The target was a Mediator complex subunit 15 KIX domain-containing protein from Filarioidea, possibly a single domain of it. The binder was a 117-residue nanobody.

Target sequence: MFPWRQELSRERRLFILQRIRLILISGRCSWAQAIPSIDLHASLVAAERRAYDHARTFDSYVCLIFTFASHEARRRLQLQQRQQQMQEREVRGELSSDVSENAQL

Starting nanobody: QVQLVESGGGLVQAGDSLRLSCAASGRTLDLYKMGWFRQAPGKERERVASILLIVDTTDYADSVKGRFTISRDNAKRTLYLQMNTLKPEDTAVYYCAARDTNLPRYWGQGTQVTVSS

Co-folded model of the target and the binder:
Amino acid sequence: MFPWRQELSRERRLFILQRIRLILISGRCSWAQAIPSIDLHASLVAAERRAYDHARTFDSYVCLIFTFASHEARRRLQLQQRQQQMQEREVRGELSSDVSENAQL
Amino acid sequence: QVQLVESGGGLVQAGDSLRLSCAASGRTLDLYKMGWFRQAPGKERERVASILLIVDTTDYADSVKGRFTISRDNAKRTLYLQMNTLKPEDTAVYYCAARDTNLPRYWGQGTQVTVSS
């Protein structure tokens, strides 16, 4: 456990996360605007937890939240795109659906 | 796009004070951190002071702690560095820097500070 955490209450962590969310939604942050708001929230929660566990200083904790959240948001967008592509293949392949059913074995 | 323009540099004597300004323009709403760096001839650029804009938390290099103060004016979108008790070893080009939520770092052009004995 790094020493800077001793002064960082649960309430303060939530306050910092809320402040970060405000700047992301009030500005024109491209990666934050590319995903639904529920995924942004989830990305920030995951990023804050990861930053809390890894940061050696409070300054790096804040900076890492932005870094980790942008990476998590990108990961979620890529997974959504892969799922959408798979669903589009399944729709296009429904006229030849026997192949799709055999693949589930 | 953020533009940073430094001013306030100059030639002063040891023990003098000097205040640097950094005017920020463009899409500044996404900035979460600003700071001052300096680079003396033949040395690597080093962080002097920084401020986290979301919570107004400041940090200083040990070499300037107690002598330098970073501050900002949100209304003017201006970052300041108050430099007191200047020493010859403070001689450098001072750069304003900012980080935004899209993760690039922006740099100003720099302003020369020269402290003579």

The site was mostly helical. It comprised hydrophobic target residues, including Ile20, Ile23, Leu24, Phe58, Val62, Cys63 and Phe66, the charged Arg19 and Asp59, and a short loop at Arg28 and Cys29. Numbering runs sequentially along each chain rather than following an antibody scheme.

All structures were predicted, and every effect on binding was judged from a computed interface rather than measured. Each step mutated the incumbent, the best nanobody so far, and was compared with it.

## Step 1: Leu29Ser/Leu31Met

Both CDR1 leucines grazed the target's Ile23, and Leu29 also brushed its Ser26. Predicted affinity rose, and the variant became the incumbent. The new residues remained peripheral, and the binder's Ile54 lost its packing on target Val62, so the contacts did not explain the gain.

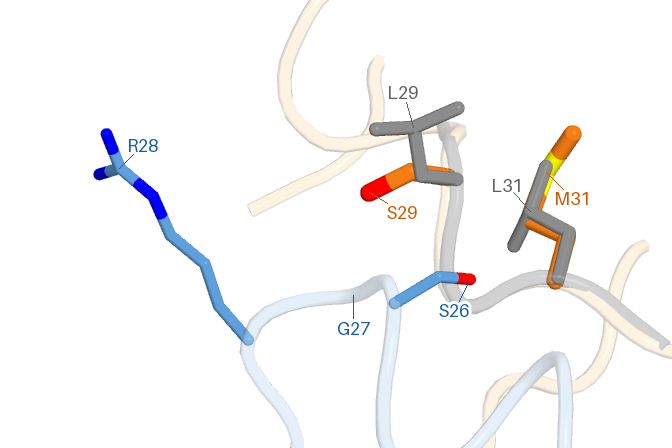
Leu29Ser/Leu31Met near target Ser26, Gly27 and Arg28, with old side chains gray, new ones orange and target residues blue. Throughout, dashed lines are the polar contacts of just the one model drawn; only those that persist from model to model count as bonds in the text.

## Step 2: Thr101Ser

Thr101, in CDR3, packed on target Leu24, Cys29 and Phe66, and its backbone hydrogen-bonded to target Trp31. The mutant ranked lower. Serine kept these contacts except Leu24, suggesting that threonine's methyl group helped fill a hydrophobic recess. The binder's Asp30 also lost hold of target Arg28.

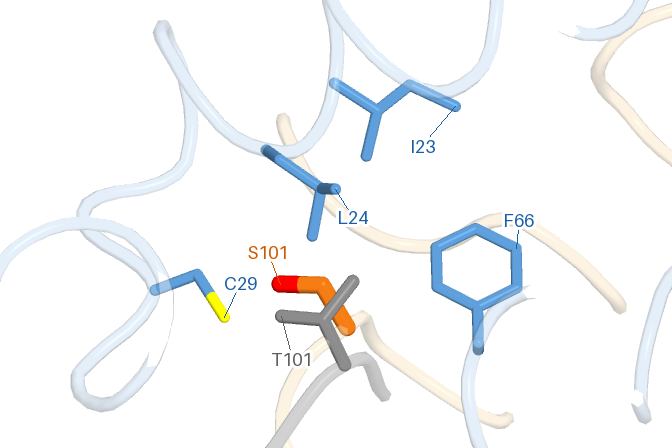
Thr101Ser with target Ile23, Leu24, Cys29 and Phe66.

## Step 3: Tyr32Leu/Arg105Leu

Tyr32, in CDR1, lay against target Cys63 and Phe66, whereas Arg105, in CDR3, had no stable partner. The pair was computed to be strongly unfavorable, and no reliable binding mode emerged. Leucine may have been a poor substitute for an aromatic ring against Phe66, though either mutation could have been responsible.

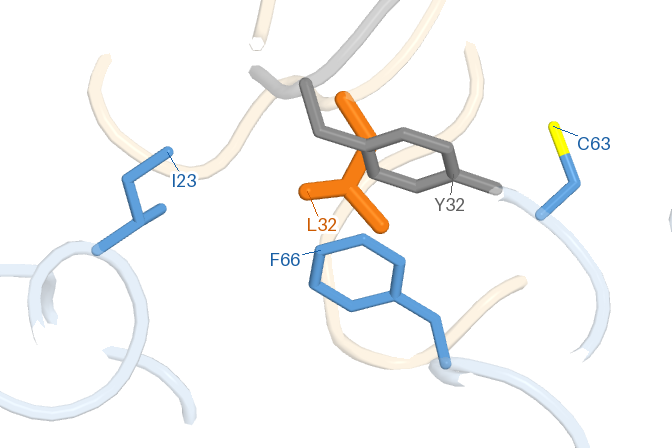
Tyr32Leu with target Ile23, Cys63 and Phe66.

## Step 4: Leu52Ile/Asn102Ile

Leu52, in CDR2, rested on target Phe58 and Val62, while Asn102, in CDR3, hydrogen-bonded to target Ser30, including its backbone. A large predicted loss followed, leaving the nanobody's placement uncertain. Isoleucine cannot reproduce asparagine's side-chain hydrogen bonds, and it branches closer to the backbone than leucine; either difference might have mattered.

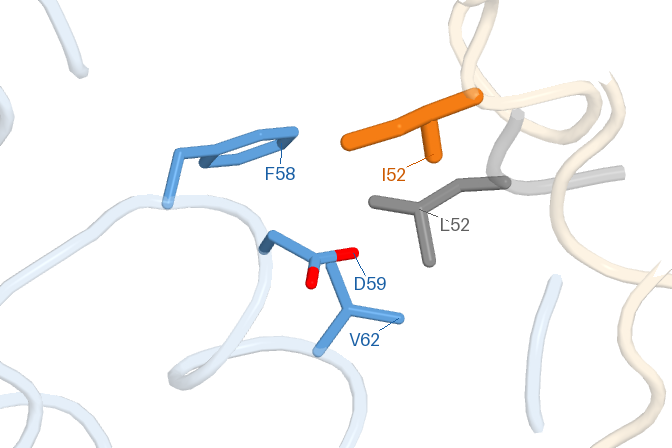
Leu52Ile with target Phe58, Asp59 and Val62.

## Step 5: Arg27Thr/Leu52Phe

Arg27, in CDR1, leaned on the target's Arg28, and Leu52 covered its Phe58 and Val62. Predicted affinity fell sharply, with no dependable complex to inspect. A phenyl ring may have been too bulky at position 52, although its effect could not be separated from that of Arg27Thr.

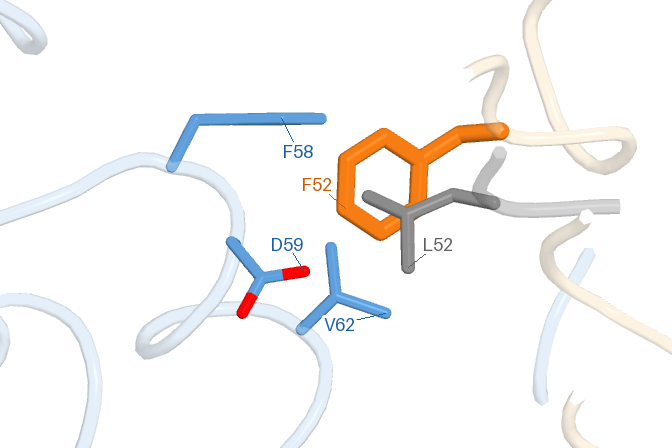
Leu52Phe with target Phe58, Asp59 and Val62.

## Step 6: Ser29Phe/Ile54Asn

Ser29 skimmed target Ile23 and Gly27. Ile54, in CDR2, packed on target Ile20 and Ile23 and made a backbone hydrogen bond to target Arg19. The variant ranked far lower and could not be placed with confidence. A polar amide among isoleucines was one plausible cause, and added bulk at position 29 another.

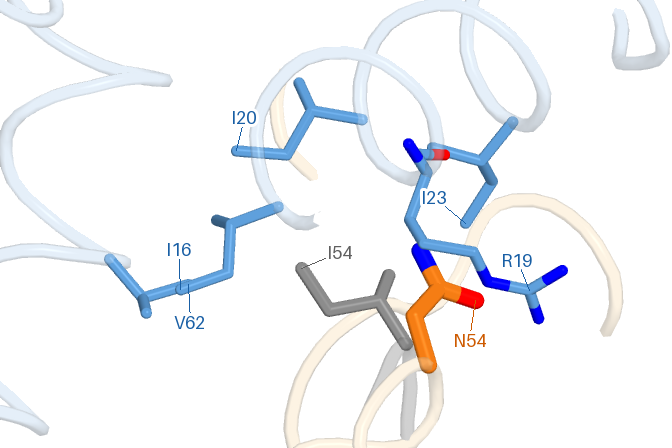
Ile54Asn, overlaid on the incumbent's pose, with target Ile16, Arg19, Ile20, Ile23 and Val62.

## Step 7: Arg27Lys/Leu52Tyr

The original residues again contacted the target at Arg28 (from Arg27) and at Phe58 and Val62 (from Leu52). The result was a steep predicted loss, without a trustworthy pose. Since lysine preserved the charge, suspicion fell on tyrosine. All three replacements of Leu52 had fared badly, suggesting a need for leucine's shape, but none was tested alone.

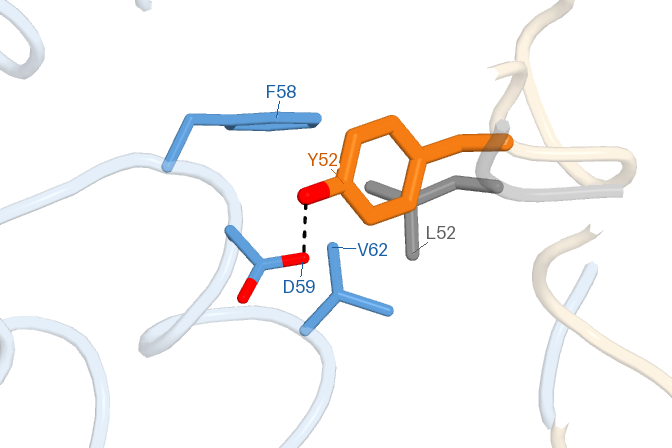
Leu52Tyr with target Phe58, Asp59 and Val62.

## Step 8: Met31Phe/Lys33Thr

In CDR1, Met31 only brushed target Ile23, while Lys33 formed a salt bridge with target Asp59 and packed on target Cys63. This pair was computed to be unfavorable. Phe31 found no lasting partner, and the short, neutral Thr33 merely grazed Cys63. Losing the salt bridge probably contributed.

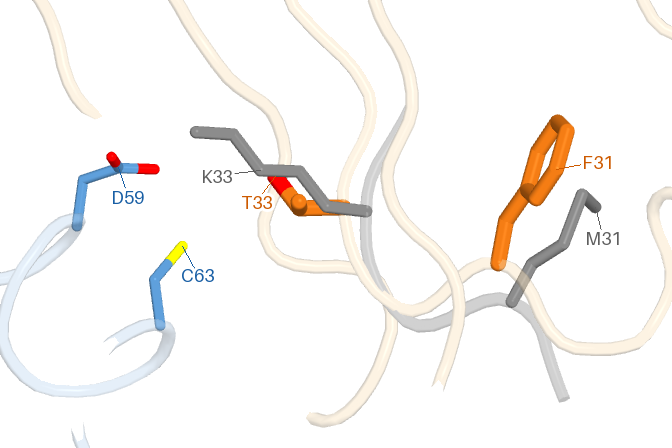
Met31Phe/Lys33Thr with target Asp59 and Cys63.

## Step 9: Arg27Asp/Tyr32Leu

Arg27 sat against the target's Arg28, and Tyr32 against its Cys63 and Phe66. Predicted affinity dropped steeply, and the binding mode was unresolved. Aspartate might in principle have attracted Arg28, but no benefit appeared. Tyr32Leu was common to this step and step 3, strengthening the inference that the ring mattered.

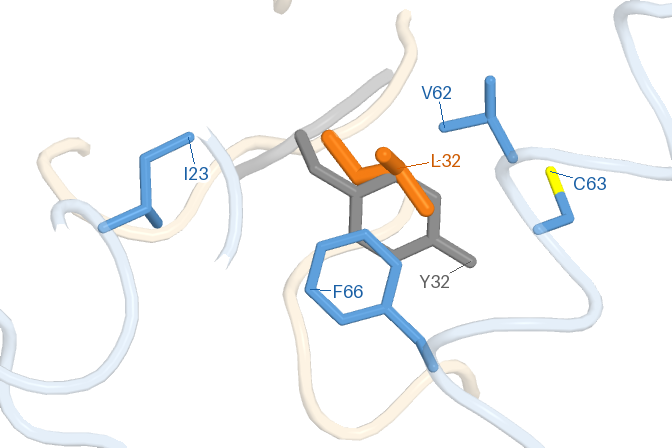
Tyr32Leu with target Ile23, Val62, Cys63 and Phe66.

## Step 10: Ser29Tyr

Ser29 made only glancing contact with target Ile23 and Gly27. With tyrosine there, the design ranked lower. The ring packed on Gly27, but the binder's Asp30 lost its hydrogen bond and packing with target Arg28. Bulk may have disturbed CDR1, consistent with the results for leucine and phenylalanine here.

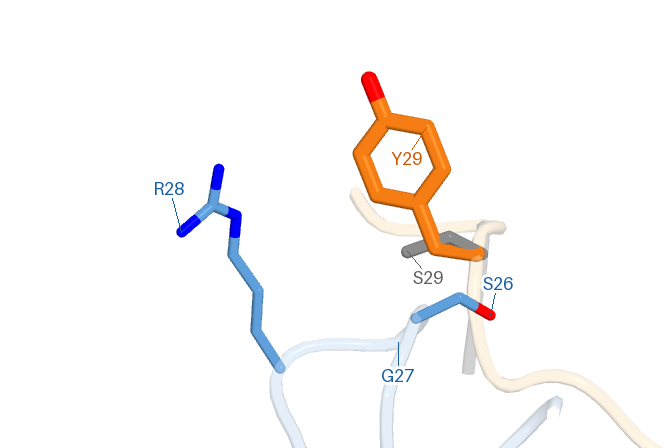
Ser29Tyr with target Ser26, Gly27 and Arg28.

## Step 11: Met31Thr/Thr57Ser

Met31 lay at the edge of target Ile23, and Thr57, in CDR2, packed on target Phe58. The pair brought a predicted gain and was carried forward. Both smaller residues kept those contacts, and the binder's Asp59 came near the target's like-charged Asp59. Nothing here accounted for the improvement.

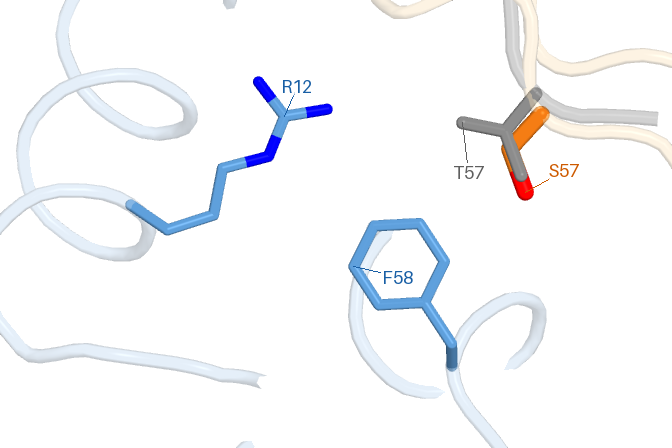
Thr57Ser with target Arg12 and Phe58.

## Step 12: Asp30Gly

Asp30, in CDR1, packed on target Gly27 and hydrogen-bonded to the backbone of target Arg28. Glycine was computed to be favorable, giving a new incumbent. Gly30 itself only skimmed target Ile23 and Gly27, but the binder's Ser29 gained hydrogen bonds to target Ser26, and Ile54 regained target Val62. The binder's Arg27 left the like-charged Arg28, while Thr101 lost its bond to target Trp31. Glycine's flexibility probably let the loop settle differently.

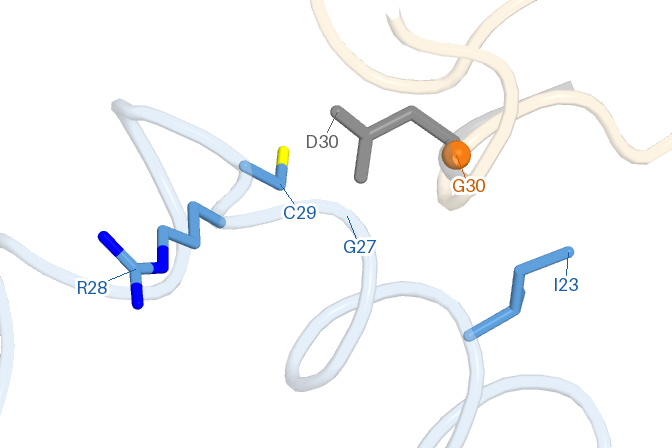
Asp30Gly with target Ile23, Gly27, Arg28 and Cys29.

## Step 13: Ile54Val/Thr101Ser

Ile54 packed on target Arg19, Ile20, Ile23 and Val62, and Thr101 on target Ile23, Leu24, Cys29 and Phe66. Predicted affinity fell markedly. The pose shifted: Val54 left Ile23 and reached target Ile16, Ser101 packed only on target Cys63, and the binder's Ser29 lost its bonds to target Ser26. Trimming both side chains may have loosened the hydrophobic core.

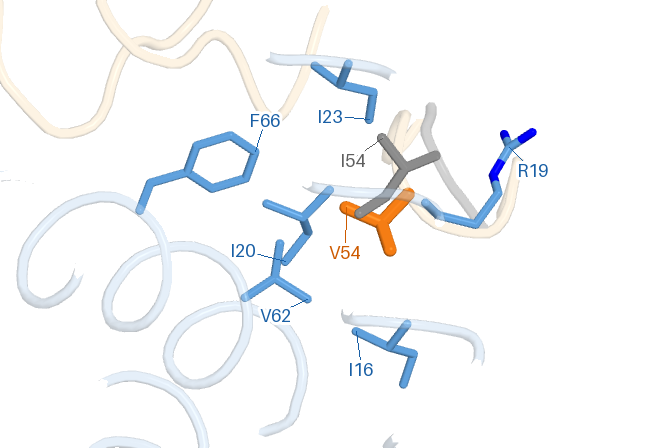
Ile54Val with target Ile16, Arg19, Ile20, Ile23, Val62 and Phe66.

## Step 14: Ile54Val/Ser57Asn

Ile54 again held its hydrophobic patch and its backbone bond to target Arg19, while Ser57 touched target Phe58. The variant ranked about level, and the incumbent stayed. Val54 kept the bond and packed on target Ile20, Ile23, Val62 and Phe66; Asn57 retained Phe58. Valine thus seemed tolerable, implicating Thr101Ser, alone or in combination, in step 13.

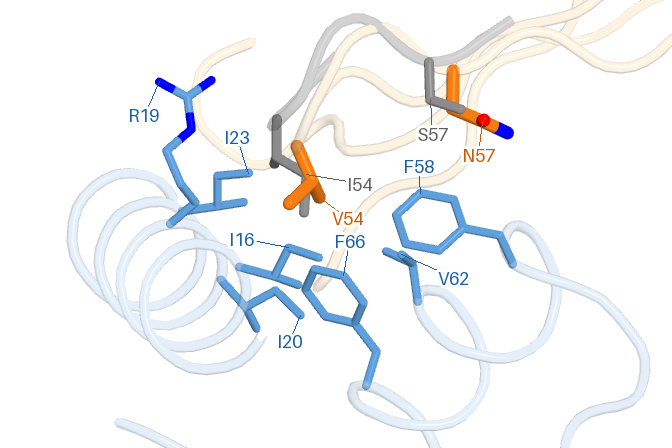
Ile54Val/Ser57Asn with target Arg19, Ile20, Ile23, Phe58, Val62 and Phe66.

## Step 15: Ile54Glu/Ser57Phe

Ile54 spanned the target's Arg19, Ile20, Ile23 and Val62, and Ser57 met its Phe58. These mutations were computed to be highly unfavorable. Glu54 formed a salt bridge with Arg19 but gave up Ile20 and Val62, while Phe57 still packed on Phe58. The ion pair probably could not repay the lost hydrophobic packing, though Phe57 may also have contributed.

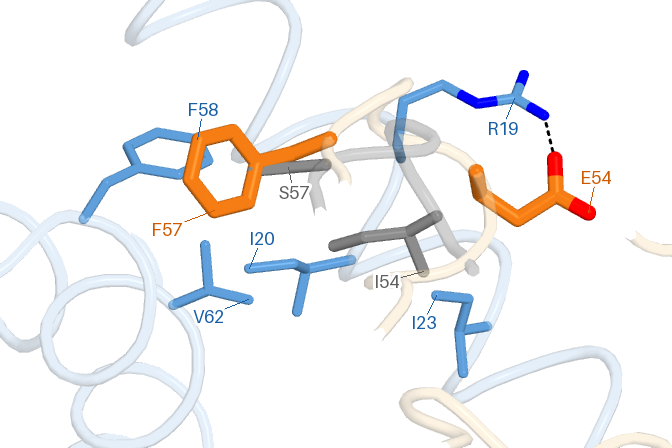
Ile54Glu/Ser57Phe with target Arg19, Ile20, Ile23, Phe58 and Val62.

## Step 16: Gly30Asn/Tyr32Asp

Gly30 lightly touched target Ile23 and Gly27, and Tyr32 packed on target Phe66. The design ranked much lower and had no convincing pose. Aspartate replaced a ring with a charge beside a hydrophobic surface, and asparagine may have restricted the loop; their effects were not separable.

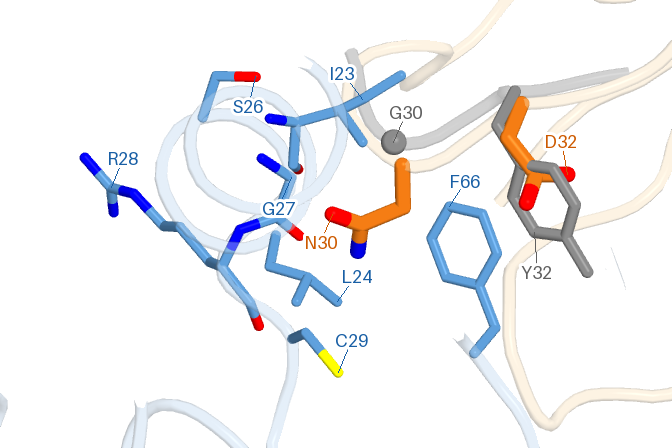
Gly30Asn/Tyr32Asp, overlaid on the incumbent's pose, with target Ile23, Gly27, Arg28 and Phe66.

## The resulting design

The best design came from step 12 and carried Leu29Ser/Asp30Gly/Leu31Thr/Thr57Ser. It ranked far higher than the starting nanobody, although its predicted interface was only moderately confident.

Final nanobody: QVQLVESGGGLVQAGDSLRLSCAASGRTSGTYKMGWFRQAPGKERERVASILLIVDSTDYADSVKGRFTISRDNAKRTLYLQMNTLKPEDTAVYYCAARDTNLPRYWGQGTQVTVSS

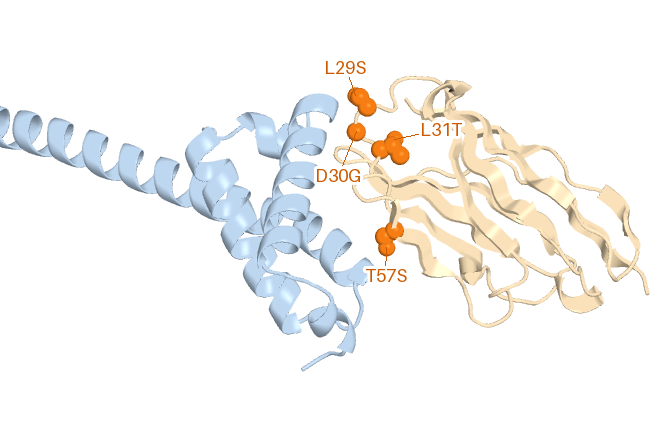
The final complex, with the target pale blue, the binder pale orange and side chains differing from the start as orange spheres.

The predictions favored a closely fitted hydrophobic core: leucine at binder position 52 against target Phe58 and Val62, isoleucine or valine at 54 against target Ile20 and Ile23, an aromatic residue at 32 against target Phe66, and threonine at 101 against target Leu24 and Cys29. Around it, they favored keeping Lys33 paired with target Asp59 and Asn102 hydrogen-bonded around target Ser30. Apart from Thr101, these preferences rested on paired mutations and were correspondingly tentative.

At the rim, the predictions favored small residues: serine at binder position 29, glycine at 30 and, less certainly, threonine at 31 and serine at 57. They argued against bulk at 29, aromatic rings at 52, polar or charged side chains at 54, loss of the ring at 32, and shortening Lys33 or Thr101.